A glutamate on a strand of the target, a TnsA endonuclease N-terminal domain-containing protein from Eubacteriales, gave this binding site its character. Its acidic side chain sat among small hydrophobic residues, near a polar stretch containing lysines. The binder was a nanobody of 118 residues.

Target sequence: MEKANLKAREYRFFSQKNQKMICLHSEQALAYARYLEDRLWVAAYEACVPLELTDQIDPWGIRPLYFKTAWVSDFHLVYTDGKQAVRELVRLEDLKKQAIIERLELSRRYWMGVAFSHPVEWKVEVVDYKKSL

Starting nanobody: EVQLQASGGGLVQPGGSLRLSCAASGITSNIVGMSWYRQAPGKQREVVATIWINGDTYYQDSVEGRFTISRDMAKNTVYLQMNSLKPEDTAVYFCNALLFSGGLHEYWGQGTQVTVSS

Modelled complex:
Amino acid sequence: MEKANLKAREYRFFSQKNQKMICLHSEQALAYARYLEDRLWVAAYEACVPLELTDQIDPWGIRPLYFKTAWVSDFHLVYTDGKQAVRELVRLEDLKKQAIIERLELSRRYWMGVAFSHPVEWKVEVVDYKKSL
Amino acid sequence: EVQLQASGGGLVQPGGSLRLSCAASGITSNIVGMSWYRQAPGKQREVVATIWINGDTYYQDSVEGRFTISRDMAKNTVYLQMNSLKPEDTAVYFCNALLFSGGLHEYWGQGTQVTVSS
């Protein structure tokens, strides 16, 4: 997934599962949030989740600047049975870009390596985006 | 910081009822779910019931139909009505809150003892 600029276009909608207005920064994120609203097994979620990077994260194969950059993960979910998941959205065309691969690997190391009360299922969601003509 | 205060435990005969309460205080604006867990001697802690912020509920199979989780949004308080109590319900009961604030955070209250005995 391409990392959205926080100054990009904002999309707002009321989340029934979260019982609040949420702010999203791409059409792909908006579409994915609406998908989550319709999943019976998804209880709640947060979008644009800030990463709190520490020196405990293995830096191998990731450019050093990325550890000094403010990142957000796209979605952090909790299922109705209490299990957790993280989803990073990416377009298929972006999967070949080294910069994107390194961002995704940083996210994976962060979520798999950070101590939480419960295991986190980390996955990339490949989203197809058709541009308007 | 979220603080949870559980109460309402006690000693009851089989078939009896108890009502547990858990009051949340501190910063509560991002609580997305509250749960009751229980732990019997020598057993692992297990989820009993959950109420999500949208009102949806979840129950462990062994308590469904006998226990009811509910909430008072104005008081940030969750309740567990326990009916038709059995000796196997004997445990320490814990309140739990889940909250999204730059990630998922979990908070625990102190336990309250429930004893079901003849």

Nothing was measured at the bench: every structure and outcome here came from computational prediction. Residues are numbered sequentially along each chain, without an antibody numbering scheme.

At the start, that glutamate, target Glu46, was hydrogen-bonded to the backbone of Gly102 and Gly103 in the binder's third recognition loop, CDR3, while binder Phe100 lay across the surrounding strands. CDR2 reached from target Asn18 to Thr80, and CDR1 touched target Ala44. Each candidate carried one mutation and was compared with the current lead, the best design up to that point.

## Candidate 1: position 102

Binder glycine 102, whose backbone bonded to target Glu46, was mutated to threonine. After this mutation, the binder showed a large loss in predicted affinity, and the starting design remained the lead. No reliable binding pose emerged. Glycine can adopt backbone angles that a branched residue resists, so threonine may have distorted the loop.

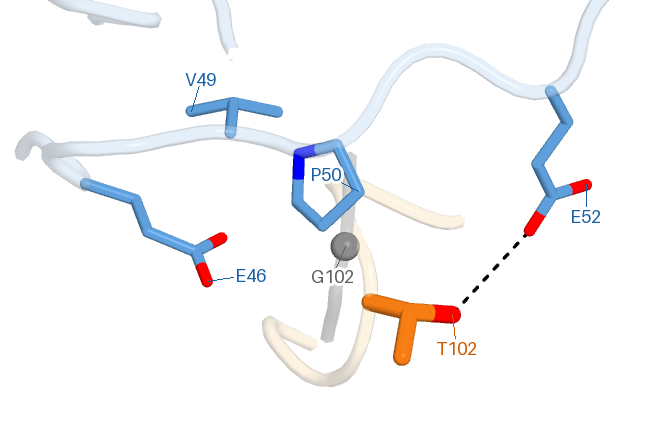
Glycine 102 to threonine, with the old residue in gray, the new one in orange, and target Glu46, Val49, Pro50 and Glu52 in blue. Only one of the repeated predictions is pictured each time, with dashes for its possible hydrogen bonds; the description keeps to bonds found in a majority of the models.

## Candidate 2: position 103

Next came glycine 103 to asparagine, at the binder's other backbone link to target Glu46. With asparagine in place, engagement was predicted to be severely impaired, so glycine stayed. The nanobody could not be placed with confidence, perhaps because the loop needed glycine's flexibility or had no room for a side chain.

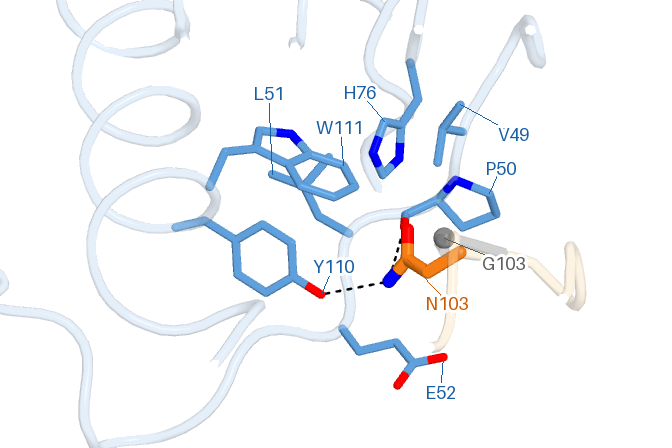
Glycine 103 to asparagine, near target Val49, Pro50, His76, Tyr110 and Trp111.

## Candidate 3: position 100

In CDR3, phenylalanine 100 was mutated to tryptophan. The phenyl ring had covered target Ala44, Tyr45, Glu46, His76, Leu77 and Val78. Where this change was made, modelled affinity fell steeply, and the lead was unchanged. The prediction settled on no convincing complex, which suggested that the larger double ring did not fit against these strands.

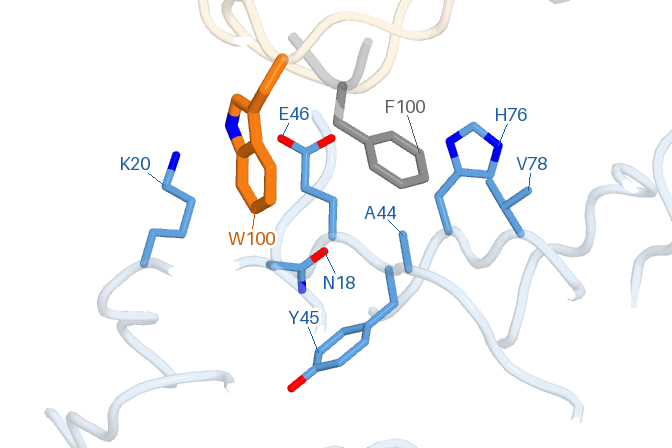
Phenylalanine 100 to tryptophan, with target Ala44, Tyr45, Glu46, His76 and Val78.

## Candidate 4: position 30

Asparagine 30 to aspartate altered a CDR1 residue that only grazed target Lys20. Applied to the current lead, the mutation favored predicted binding, and it was carried forward.

Aspartate still only grazed the lysine. Elsewhere, binder Asn54 gained contact with target Gln19, and binder Phe100 lost contact with target Leu77. The likely benefit was electrostatic: aspartate has nearly the shape of asparagine, but its negative charge can attract a lysine without close packing.

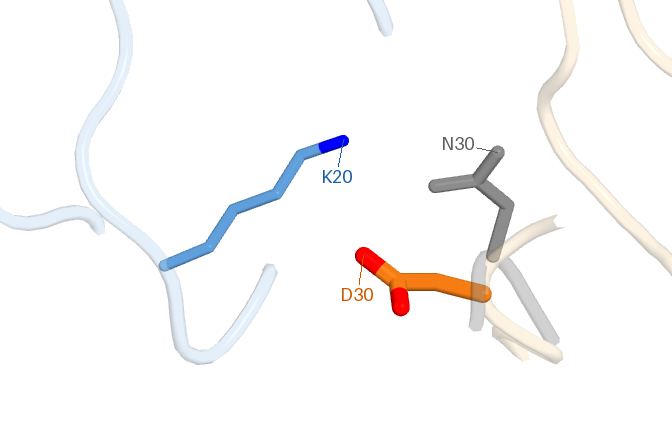
Asparagine 30 to aspartate, beside target Lys20.

## Candidate 5: position 53

In CDR2, isoleucine 53, which rested against target Asn18 and Gln19, was mutated to leucine. Of the two designs, the better predicted binder was by far the current lead. The variant had no dependable pose. Because these side chains are the same size, shape was the probable cause: isoleucine branches at the beta carbon, next to the backbone, and leucine one carbon farther out.

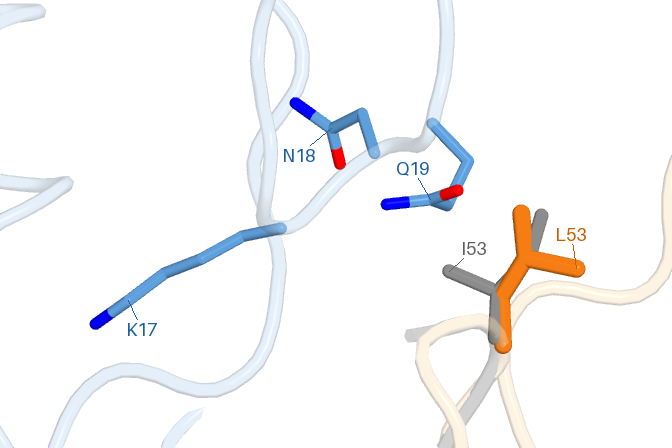
Isoleucine 53 to leucine, with target Lys17, Asn18 and Gln19.

## Candidate 6: position 52

Tryptophan 52 to threonine replaced a CDR2 residue that lay against target Ala43, Val78 and Thr80 and hydrogen-bonded to the Thr80 backbone. The mutation greatly weakened computed affinity and was dropped. No trustworthy placement was found. Threonine was presumably too short to cover the same surface or reach the same hydrogen-bond partner.

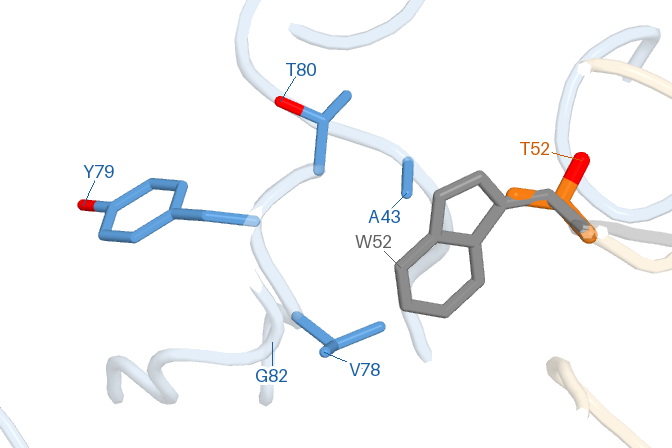
Tryptophan 52 to threonine, overlaid on the earlier design's pose, with target Ala43, Val78, Thr80 and Gly82.

## Candidate 7: position 53

Binder isoleucine 53, still against target Asn18 and Gln19, was mutated to tyrosine. After this mutation, the binder showed a loss in predicted affinity, and the lead stood.

Tyrosine merely brushed target Lys17, and the pose shifted. Binder framework residues Gln44 and Val47 met target Pro119 and Gly82, respectively, and binder Arg45 hydrogen-bonded to target Ser117. Meanwhile, binder Asn54 left target Gln19, and binder Phe100 left target Ala44 and Tyr45. The ring probably could not occupy isoleucine's place, and the new contacts apparently did not compensate.

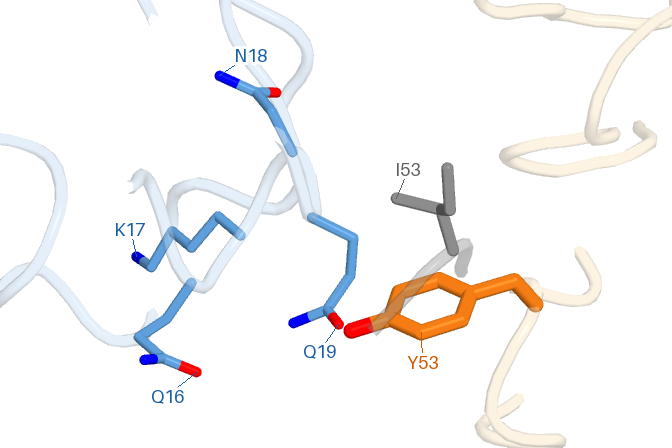
Isoleucine 53 to tyrosine, with target Gln16, Lys17, Asn18 and Gln19.

## Candidate 8: position 53

Isoleucine 53 to valine removed one carbon from the binder side chain touching target Asn18 and Gln19. With valine in place, engagement was predicted to be greatly enhanced, and this candidate became the lead.

Valine kept both contacts. Binder Trp52 gained target Gly82, while binder Asn54 lost target Gln19. Taken with leucine and tyrosine, this suggested a preference for a compact, beta-branched residue, which may have let CDR2 seat more comfortably.

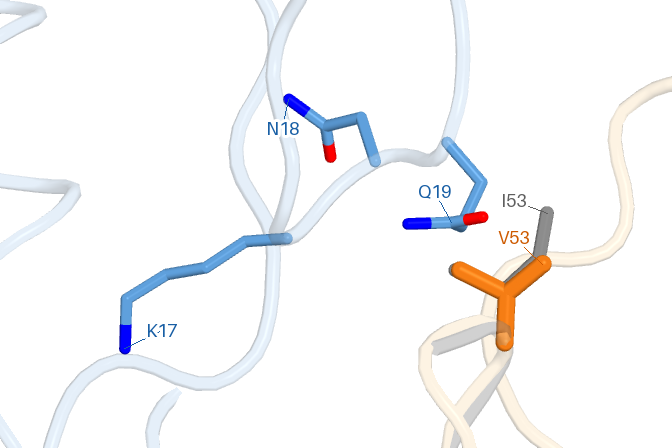
Isoleucine 53 to valine, with target Lys17, Asn18 and Gln19.

## Candidate 9: position 101

In CDR3, serine 101, in marginal contact with target Glu46, was mutated to glycine. Where this change was made, modelled affinity declined, so serine was retained. Glycine touched Glu46 just as lightly, but binder Phe100 lost target Val78. A third consecutive glycine may have left the loop too mobile.

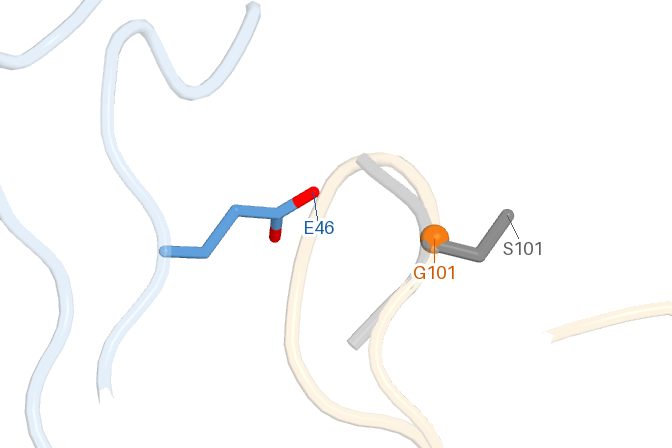
Serine 101 to glycine, beside target Glu46.

## Candidate 10: position 32

Valine 32 to phenylalanine enlarged the CDR1 side chain that sat on target Ala44. Applied to the current lead, it strongly disfavored predicted binding and was discarded. The complex had no well-defined arrangement. A plausible explanation was that the ring crowded a space suited to valine.

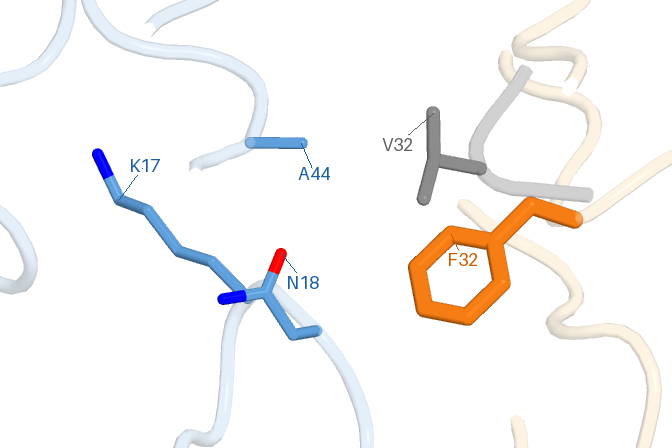
Valine 32 to phenylalanine, with target Lys17, Asn18 and Ala44.

## Candidate 11: position 104

In CDR3, leucine 104, which now lay against target His76 and Gln84, was mutated to glutamate. Of the two designs, the current lead was expected to bind better. Glutamate contacted target Phe116 instead, and binder Val32 lost target Ala44. The charged side chain probably could not replace leucine's nonpolar packing.

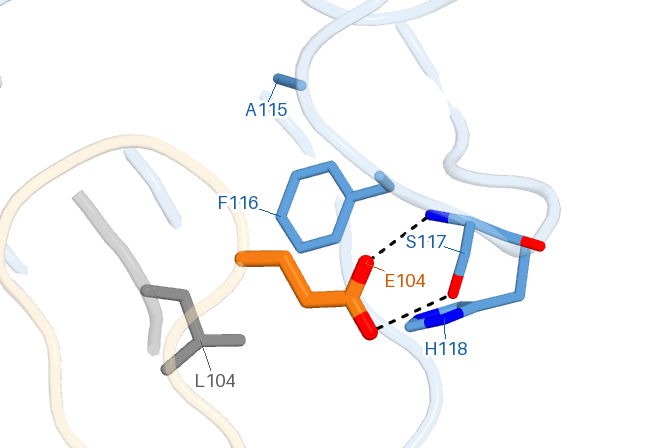
Leucine 104 to glutamate, with the old binder overlaid on the new pose near target Ala115, Phe116, Ser117 and His118.

## Candidate 12: position 104

Leucine 104 to asparagine put a neutral, polar residue at the same binder contact with target His76 and Gln84. It weakened computed affinity and was not kept.

Asparagine found no consistent partner. Binder Val32 lost target Ala44, binder Val53 lost target Gln19, and the backbone bond from binder Gly102 to target Glu46 disappeared. Leucine therefore seemed to help steady the interface well beyond its own contacts.

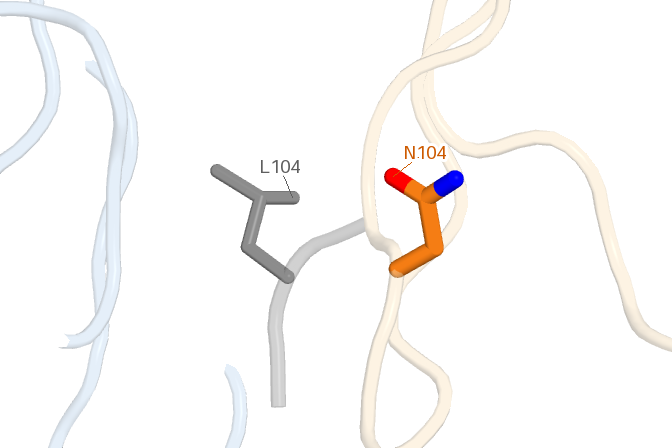
Leucine 104 to asparagine, with the old binder overlaid on the new pose and no target residue near enough to draw.

## Candidate 13: position 104

Leucine 104 to valine shortened the binder side chain against target His76 and Gln84 while keeping it hydrophobic. After this mutation, predicted affinity showed a large loss, and leucine stayed.

Valine kept both contacts, added target Val78 and made a backbone hydrogen bond to His76. In CDR2, however, Trp52 lost its bond to the target Thr80 backbone, Val53 lost target Gln19, and Tyr58 lost target Thr80. Drawing a shorter residue close may have pulled CDR2 out of position, so that a local gain cost more elsewhere.

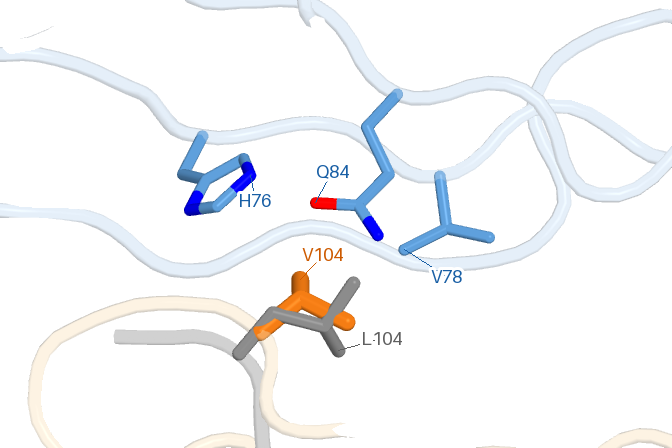
Leucine 104 to valine, with target His76, Val78 and Gln84.

## Candidate 14: position 102

Binder glycine 102, bonded through its backbone to target Glu46, was mutated to isoleucine. With isoleucine in place, engagement was predicted to be badly impaired, and the lead held. As with threonine, no credible pose appeared. Both residues are beta-branched but they differ in polarity, which pointed to bulk or backbone strain.

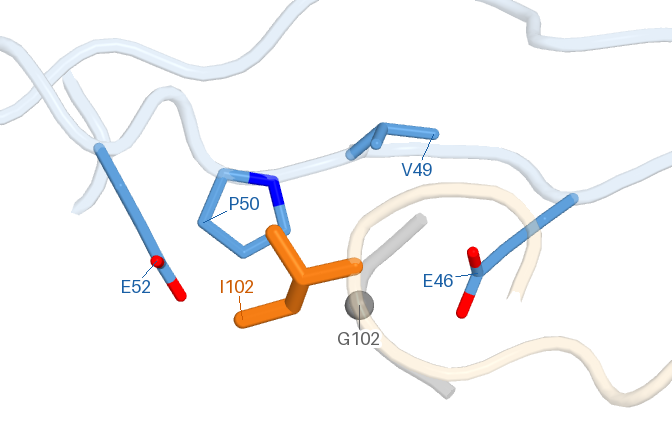
Glycine 102 to isoleucine, overlaid on the earlier design's pose, with target Glu46, Val49, Pro50 and Glu52.

## Candidate 15: position 103

Glycine 103 to asparagine recurred, now in a binder carrying Asp30 and Val53, where the glycine backbone still bonded to target Glu46. Where the change was made, modelled affinity dropped sharply, and glycine was kept. The pose was again unresolved, suggesting that gains in the other loops had not relaxed the constraint on CDR3.

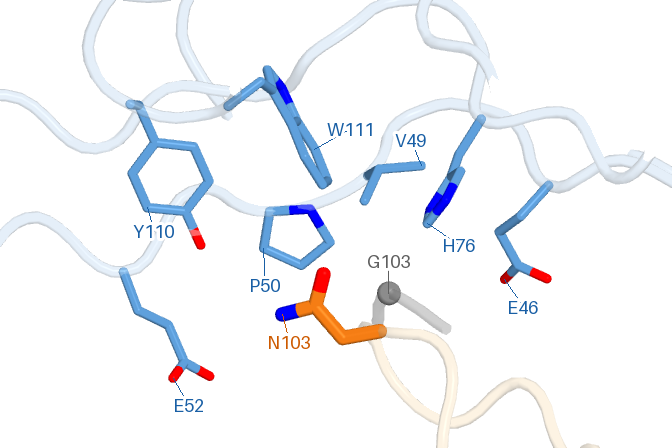
Glycine 103 to asparagine, near target Glu46, Val49, Pro50, His76 and Trp111.

## Candidate 16: position 58

In CDR2, tyrosine 58, which leaned on target Thr80 and Asp81, was mutated to arginine. Applied to the current lead, this disfavored predicted binding and was set aside.

Arginine touched Asp81 without forming a salt bridge and no longer contacted Thr80. Binder Trp52 also lost its hydrogen bond to the Thr80 backbone. The flat ring apparently served this target loop better than a complementary charge did.

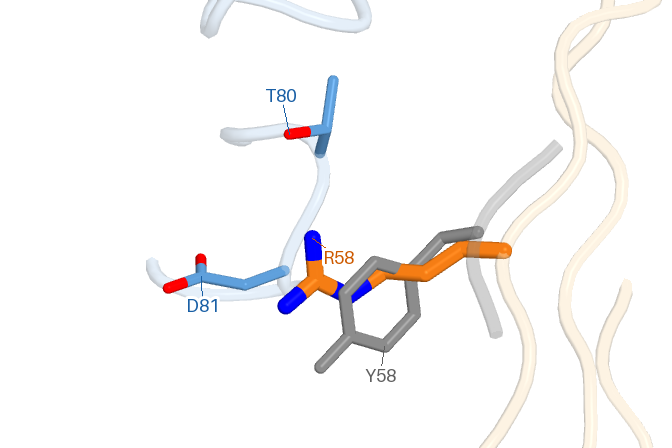
Tyrosine 58 to arginine, with target Thr80 and Asp81.

## Candidate 17: position 100

Phenylalanine 100 to histidine changed the CDR3 ring that, in the current lead, covered target Ala44 to Glu46 and His76 to Val78. Of the two designs, the better predicted binder was the variant, which became the lead.

Histidine touched only Glu46 but hydrogen-bonded to it. Binder Leu104 gained a backbone bond to target His76 and contact with Leu77, while releasing Gln84. Binder Asn54 regained target Gln19, and binder Val32 lost target Ala44. In contrast to tryptophan, the smaller, polar ring probably both suited the glutamate and let CDR3 settle closer.

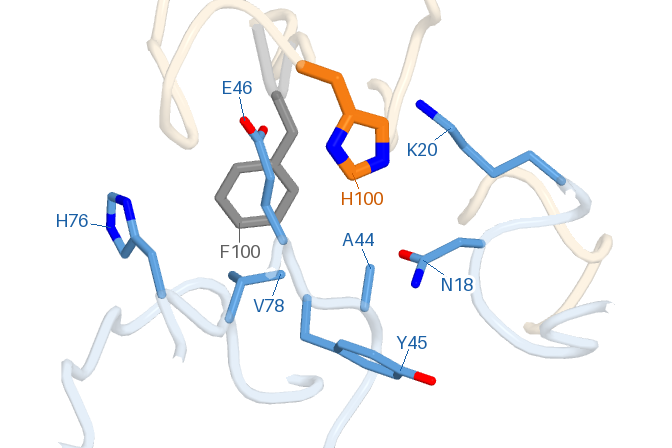
Phenylalanine 100 to histidine, with target Ala44, Tyr45, Glu46, His76 and Val78.

## What the target favored

The best design overall was candidate 17, which combined asparagine 30 to aspartate, isoleucine 53 to valine and phenylalanine 100 to histidine. It was predicted to bind far better than the start, with a confidently modelled interface in which binder Asp30 now formed a salt bridge to target Lys20.

Final nanobody: EVQLQASGGGLVQPGGSLRLSCAASGITSDIVGMSWYRQAPGKQREVVATIWVNGDTYYQDSVEGRFTISRDMAKNTVYLQMNSLKPEDTAVYFCNALLHSGGLHEYWGQGTQVTVSS

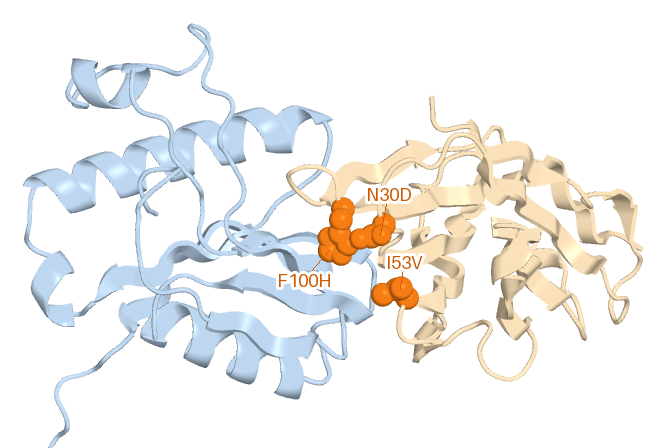
The whole final complex, with the target in pale blue, the binder in pale orange and the mutated side chains Asp30, Val53 and His100 as orange spheres.

The predictions favored a CDR3 organized around target Glu46, with a small hydrogen-bonding ring at binder position 100 and glycines at 102 and 103 offering their backbones. Serine was preferred to glycine at 101, and leucine at 104, against target His76 to Val78, outperformed charged, polar and shorter replacements.

In CDR2, they favored tryptophan at 52 and tyrosine at 58 around target Thr80, and a compact, beta-branched residue at 53 against target Asn18 and Gln19. In CDR1, they favored a negative charge at 30, facing target Lys20.

They argued against adding side chains at binder positions 102 and 103, placing bulkier residues at 32, 53 or 100, moving the branch point at 53, or giving up the aromatic rings at 52 and 58.